Substitutions in an antibody Fv designed against the ribonuclease E inhibitor RraB

The starting design was an antibody Fv modelled against helices and strands of alphaproteobacterial RraB, with its heavy chain (HC) supplying most of the interface and its light chain (LC) the rest. All structures were predicted, and every effect on binding was judged from a computer model of the interface, without measurement.

Target: MSDETWDWAEQRRDTEFTYAELKKEAGIAPGTVITLDLQFLPAETDSDEEAFMKALSSFGYDVNRYEEDDTVEATVEGVPFTIEDIWVHEERTTKIALARGFAPDGWGFWDPNDDSDEDDADDE

Starting design: VH: EVQLVESGGGLVQPGGSLRLSCAASGFKLWFRSYDWVRQAPGKGLEWVADVMARIGLTIYNQRFKGRFTLSVDRSKNTLYLQMNSLRAEDTAVYYCARFTRFLGGFDYWGQGTLVTVSS VL: DIQMTQSPSSLSASVGDRVTITCKASQDISSSLAWYQQKPGKAPKLLIYSASKLYTGVPSRFSGSGSGTDFTLTISSLQPEDFATYYCQQSENFRFTFGQGTKVEIK

This is the structural model for those sequences.
Amino acid sequence: MSDETWDWAEQRRDTEFTYAELKKEAGIAPGTVITLDLQFLPAETDSDEEAFMKALSSFGYDVNRYEEDDTVEATVEGVPFTIEDIWVHEERTTKIALARGFAPDGWGFWDPNDDSDEDDADDE
Amino acid sequence: EVQLVESGGGLVQPGGSLRLSCAASGFKLWFRSYDWVRQAPGKGLEWVADVMARIGLTIYNQRFKGRFTLSVDRSKNTLYLQMNSLRAEDTAVYYCARFTRFLGGFDYWGQGTLVTVSS
Amino acid sequence: DIQMTQSPSSLSASVGDRVTITCKASQDISSSLAWYQQKPGKAPKLLIYSASKLYTGVPSRFSGSGSGTDFTLTISSLQPEDFATYYCQQSENFRFTFGQGTKVEIK
């Protein structure tokens, strides 16, 4: 896939929808600092996982691969919960992914306002 | 191997409650969105609810007017559908399905569990 | 909610026929449309995503087209295993909706 054929408007609308729902339903205040996780799946038969992970790492992302379903995850700390701060990372990582045969599969974060008692932290 | 297995269906009287389970294996629930989709006998597919499992954000089909609650137990890699105030029209096979955003669709489905609401 | 209307509700066809099923959205959904095949007693299977892209393992006789509000699933040469019910589904937002289904029967 290429940057030029990717439906950027659809991805942006999905992010705007998710942000609005999180603000409304989960009570997460705009500007709350999050650790953002962005997820990607192989979308081409000739996808290059090693090159993708190296490129993400070179931009400073913490990168994980999940053997269960071939997910590659980029993680970045210190992101303000705003559409534009999320989008900066989403756009950058998506461009890196598309050049290497991967497609974005959403983003998320652990709720920073979760009363994380020791039980929730032990789920790691 | 990715699998979704529903359970908890059965016969229940109108006004009753039932809790459905969907156990996932071969992947961790907290990476994806998961949905319940139902199908009444001889009828089409009807979306019930979605959860973005990492954040815990749930989105419901308004038709059910708060009677259904979707939840996730990350430690058991299982999602649940609590159904209250059941009506005859809720009789259906209930499927658990994984939504993959890149596809804009459900790429893995369980086998379904039958709920029958009848006197 | 975005309503999805399929046509026809059912059709009869012979092996080797070209089959066309349409799906109309009540508002612009861009290319956010998927097609499913369902056989009796079984869960649906994804066929087409993003309106026109073939899901892994799906035979090339299946194709999808359309954008905006009008979408088409085509089976270029119907095979015995293609007698099933077909559904469209929109993902323009996370309040997913399905078409009512199209049953393809042997003539």

Numbering is sequential along each chain; binder residues carry HC or LC, and all others belong to the target. HC CDR1 lay across the target's strands, HC CDR2 spanned strand and helix, and HC CDR3 reached the region around Asp105. The LC met the helix bearing Glu10, Arg13 and Phe17.

HC p.Arg32Val was predicted to impair binding severely. The arginine had packed against Leu41, formed salt bridges with Asp69 and Asp105, and hydrogen-bonded to Thr71. Short, uncharged valine cannot supply those polar interactions, which may explain why the model could no longer place the Fv reliably.

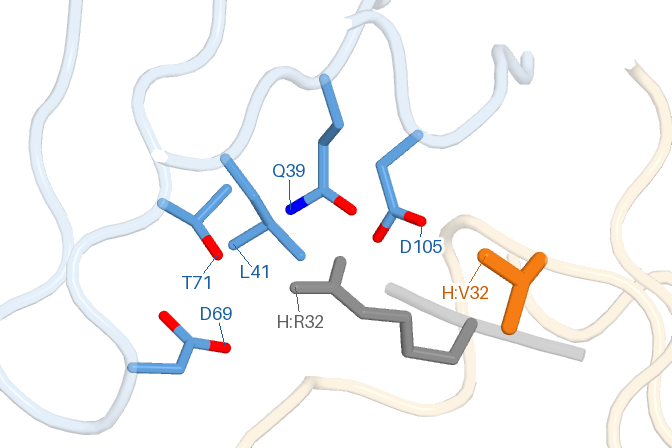
HC p.Arg32Val near Leu41, Asp69, Thr71 and Asp105, with the old side chain gray, the new one orange and target residues blue. Only one of the repeated predictions is pictured each time, with dashes for its possible hydrogen bonds; some don't hold up in repeat predictions, and the text doesn't count them.

With HC p.Gly26Ser, the ranking was essentially unchanged. Glycine and serine alike only grazed Glu68, suggesting a peripheral position. LC Phe94 gained packing against Asp14 elsewhere, but the substitution was not kept.

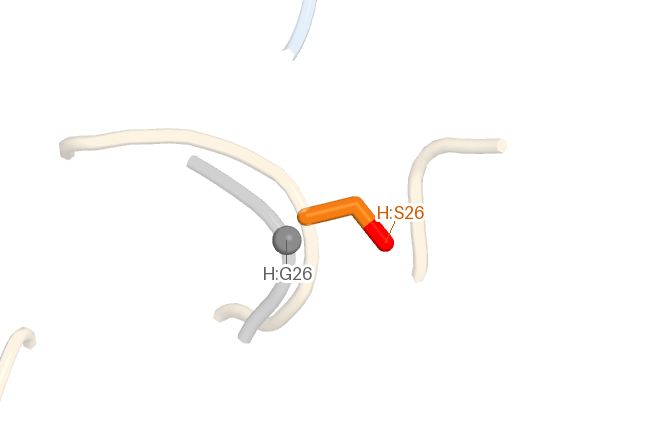
HC p.Gly26Ser, with no target residue near enough to be drawn.

The modelled interface deteriorated sharply with HC p.Arg98Phe. This CDR3 arginine had formed a salt bridge with Asp69, for which an aromatic ring offers no complementary charge, and the variant's position on the target became uncertain.

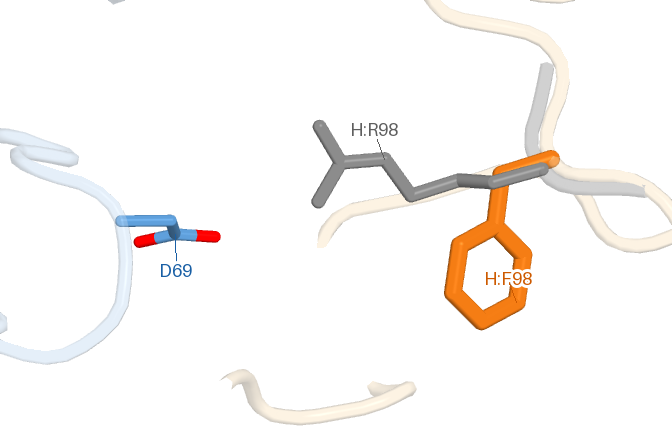
HC p.Arg98Phe beside Asp69, overlaid on the starting pose.

HC p.Arg32Asn ranked far lower than the starting design and yielded no dependable binding mode. Asparagine can donate hydrogen bonds but lacks arginine's reach and charge, so polarity alone appeared insufficient between Asp69 and Asp105.

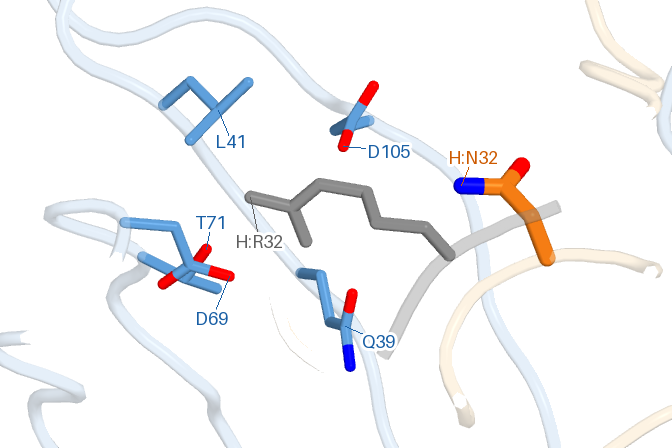
HC p.Arg32Asn with Leu41, Asp69, Thr71 and Asp105.

The HC p.Phe31Ile/p.Arg32Tyr variant was much less likely to bind, by the model. It removed both the ring that had rested on Gln39 and Tyr66 and the neighbouring positive charge, and no convincing complex emerged. Because other replacements of HC Arg32 had been as damaging on their own, the role of HC Phe31 remained unresolved.

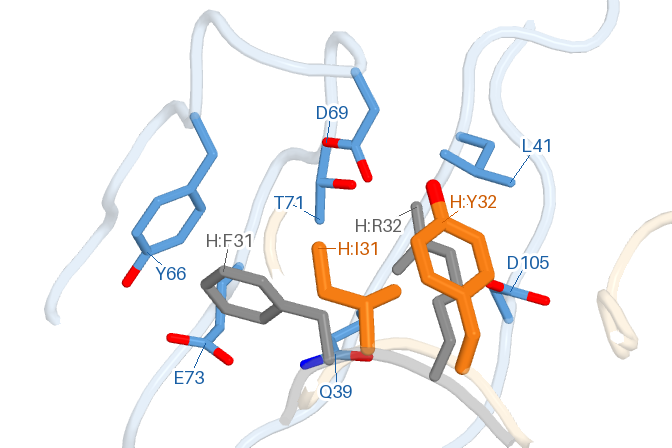
HC p.Phe31Ile/p.Arg32Tyr overlaid on the starting pose, near Gln39, Leu41, Tyr66, Asp69 and Asp105.

HC p.Arg98Thr was predicted to diminish binding greatly, again leaving the orientation unsettled. Small, polar threonine fared as poorly as bulky phenylalanine, pointing to loss of the arginine and its pairing with Asp69 as a likely shared cause.

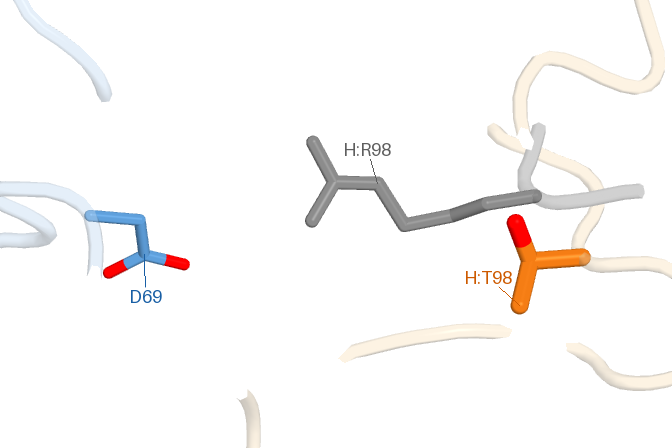
HC p.Arg98Thr beside Asp69.

For HC p.Arg32Lys/p.Ile55Asn, the ranking fell far below that of the starting design, and the docking was unreliable. Lysine retained the charge but not the branched guanidinium group that can engage several partners at once. Asparagine introduced a polar amide where isoleucine had packed against Leu22. Either substitution could have been responsible.

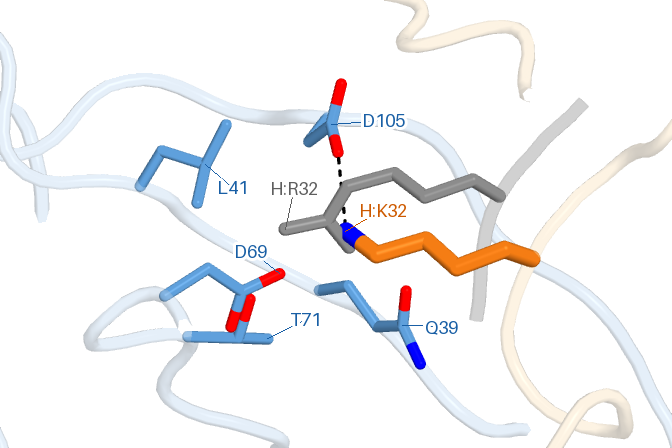
The HC p.Arg32Lys substitution with Leu41, Asp69, Thr71 and Asp105.

HC p.Arg101Pro caused a large deterioration of the modelled interface. The arginine had packed against Asp105 and Gly106 and made a backbone hydrogen bond with Asp105. Proline lacks a backbone NH and restricts loop shape, either of which might account for the absence of a well-defined complex.

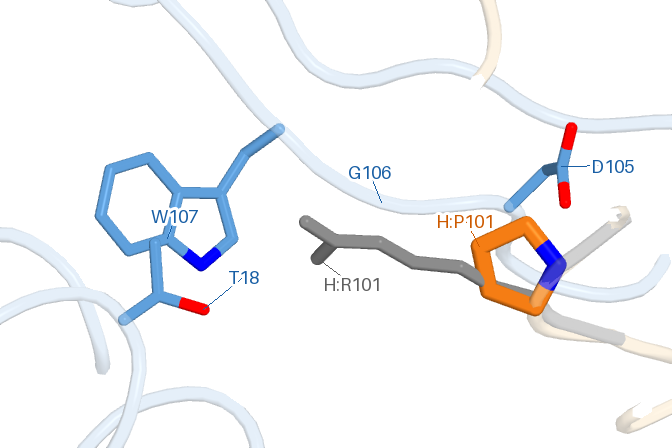
HC p.Arg101Pro overlaid on the starting pose, near Asp105, Gly106 and Trp107.

HC p.Met52Arg was predicted to improve binding. Methionine had only packed against helical Thr18, whereas arginine kept that packing and added a hydrogen bond. Elsewhere, LC Asn93 settled against Phe17, and LC Arg95 formed a salt bridge with Glu21 while approaching the like-charged Lys24. HC Trp30, HC Arg54 and HC Arg74 all left Trp110. The gain may therefore have reflected a broader shift toward the helix as well as the new bond. This variant became the best design so far.

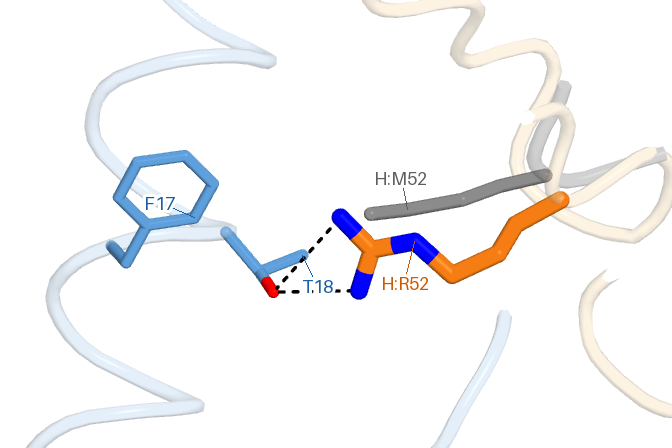
HC p.Met52Arg with Phe17 and Thr18.

Added to that design, HC p.Thr100Asn ranked far lower, and the model did not settle on a credible pose. The threonine had only brushed Leu41 and Asp105, so its contacts did not explain the loss; a role in shaping CDR3 was possible.

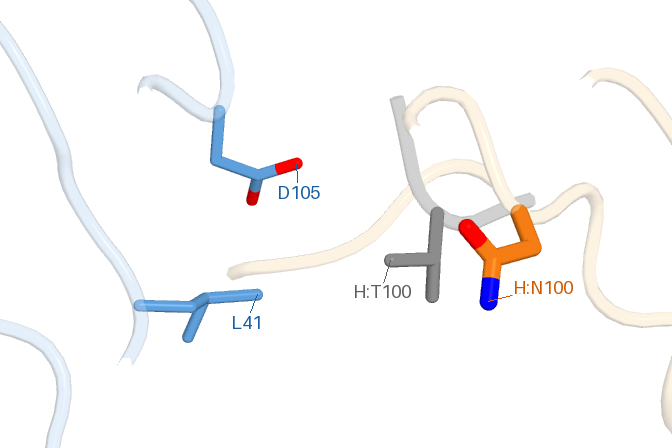
HC p.Thr100Asn near Leu41 and Asp105.

HC p.Lys28Arg ranked higher than the best design so far. Both side chains packed against Glu68 and formed a salt bridge with it, so the contacts revealed no clear cause, although a guanidinium group can pair with a carboxylate more extensively. The substitution was carried forward alongside HC p.Met52Arg.

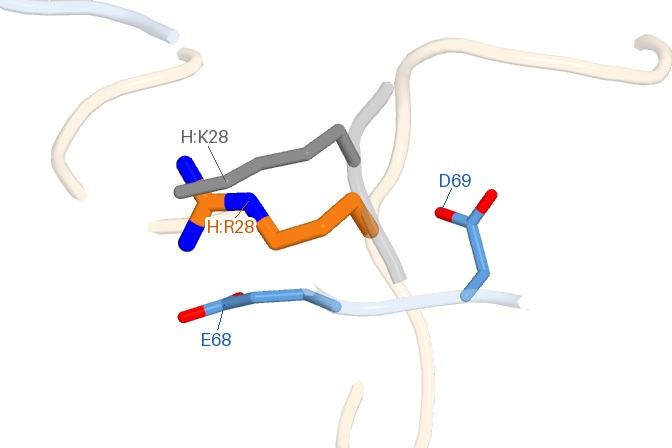
HC p.Lys28Arg with Glu68 and Asp69.

By the model, HC p.Arg54Ala made binding far less likely. Arginine had formed salt bridges with Asp37 and Glu73 and packed against Gln39, whereas alanine only skimmed Gln39, Gly108 and Phe109. CDR1 also readjusted: HC Phe27 and HC Arg32 gained contacts with Asp69, HC Arg32 exchanged its backbone hydrogen bond to Asp105 for a salt bridge, and HC Arg28 lost packing against Glu68. These shifts apparently could not compensate for leaving the acidic strand residues without their partner.

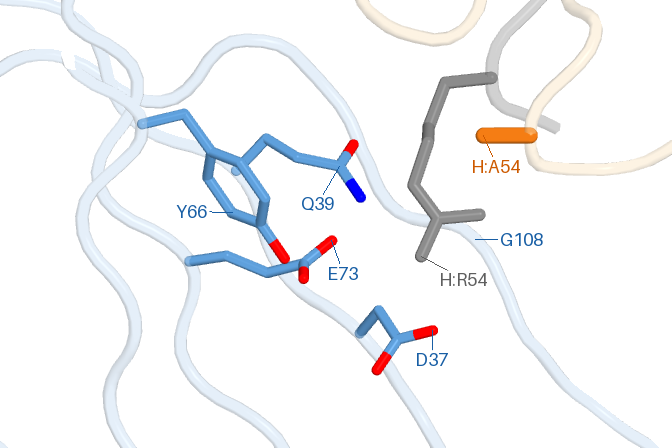
HC p.Arg54Ala with Asp37, Gln39 and Glu73.

HC p.Phe102Tyr had no appreciable effect on predicted binding. Either ring packed against Met1, Trp6, Leu41, Ala43 and Ala103, suggesting that this largely nonpolar site tolerated a hydroxyl without benefiting from it. Phenylalanine was retained.

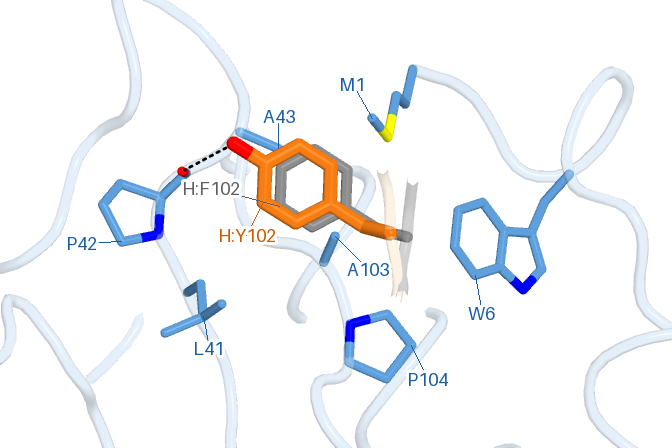
HC p.Phe102Tyr among Met1, Trp6, Leu41, Ala43 and Ala103.

The modelled interface improved with HC p.Ile55Leu/p.Gly104Arg, and both substitutions were kept. In the best design so far, HC Ile55 had packed only against Gly108; leucine, which branches farther from the backbone, also reached Leu22, Trp107 and Phe109. HC Gly104 had made no stable contact, whereas arginine packed against Glu10 and formed salt bridges with Glu10 and Asp14. Elsewhere, HC Arg54 gained packing against Asp37, and HC Arg28 lost its salt bridge with Glu68. Fuller hydrophobic packing and added charge pairing were both plausible contributors, but neither substitution was tested alone.

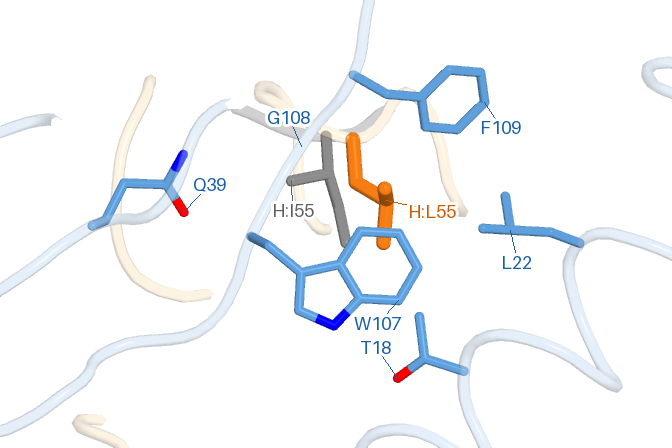
The HC p.Ile55Leu substitution with Leu22, Trp107, Gly108 and Phe109.

The best design overall carried HC p.Lys28Arg/p.Met52Arg/p.Ile55Leu/p.Gly104Arg. It ranked far higher than the starting design, and its interface was predicted with confidence.

Final design: VH: EVQLVESGGGLVQPGGSLRLSCAASGFRLWFRSYDWVRQAPGKGLEWVADVRARLGLTIYNQRFKGRFTLSVDRSKNTLYLQMNSLRAEDTAVYYCARFTRFLRGFDYWGQGTLVTVSS VL: DIQMTQSPSSLSASVGDRVTITCKASQDISSSLAWYQQKPGKAPKLLIYSASKLYTGVPSRFSGSGSGTDFTLTISSLQPEDFATYYCQQSENFRFTFGQGTKVEIK

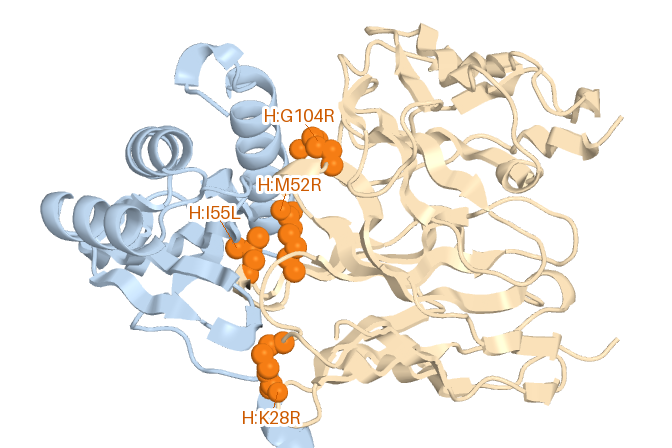
The final complex, with the target pale blue, the binder pale orange and side chains that differ from the start as orange spheres.

Overall, the predictions favored long, positively charged side chains against this acidic surface: arginine at HC 54 for Asp37 and Glu73, at HC 28 near Glu68 and Asp69, and at HC 52 for Thr18. They also favored keeping HC Arg32 and HC Arg98, although the initial salt bridges of these residues were not evident in the final model. Arginine at HC 104, facing Glu10 and Asp14, and leucine at HC 55, between Leu22 and Trp107, were supported only as a pair.

Nonpolar packing completed the modelled interface, with phenylalanine or tyrosine at HC 102 near Trp6 and Leu41, HC Phe31 on Tyr66, HC Leu57 on Leu22, and HC Ile59 and LC Phe94 on Phe17; of these, only HC 102 was varied alone. The predictions argued against uncharged replacements at HC 32, 54 and 98, proline at HC 101 and asparagine at HC 100.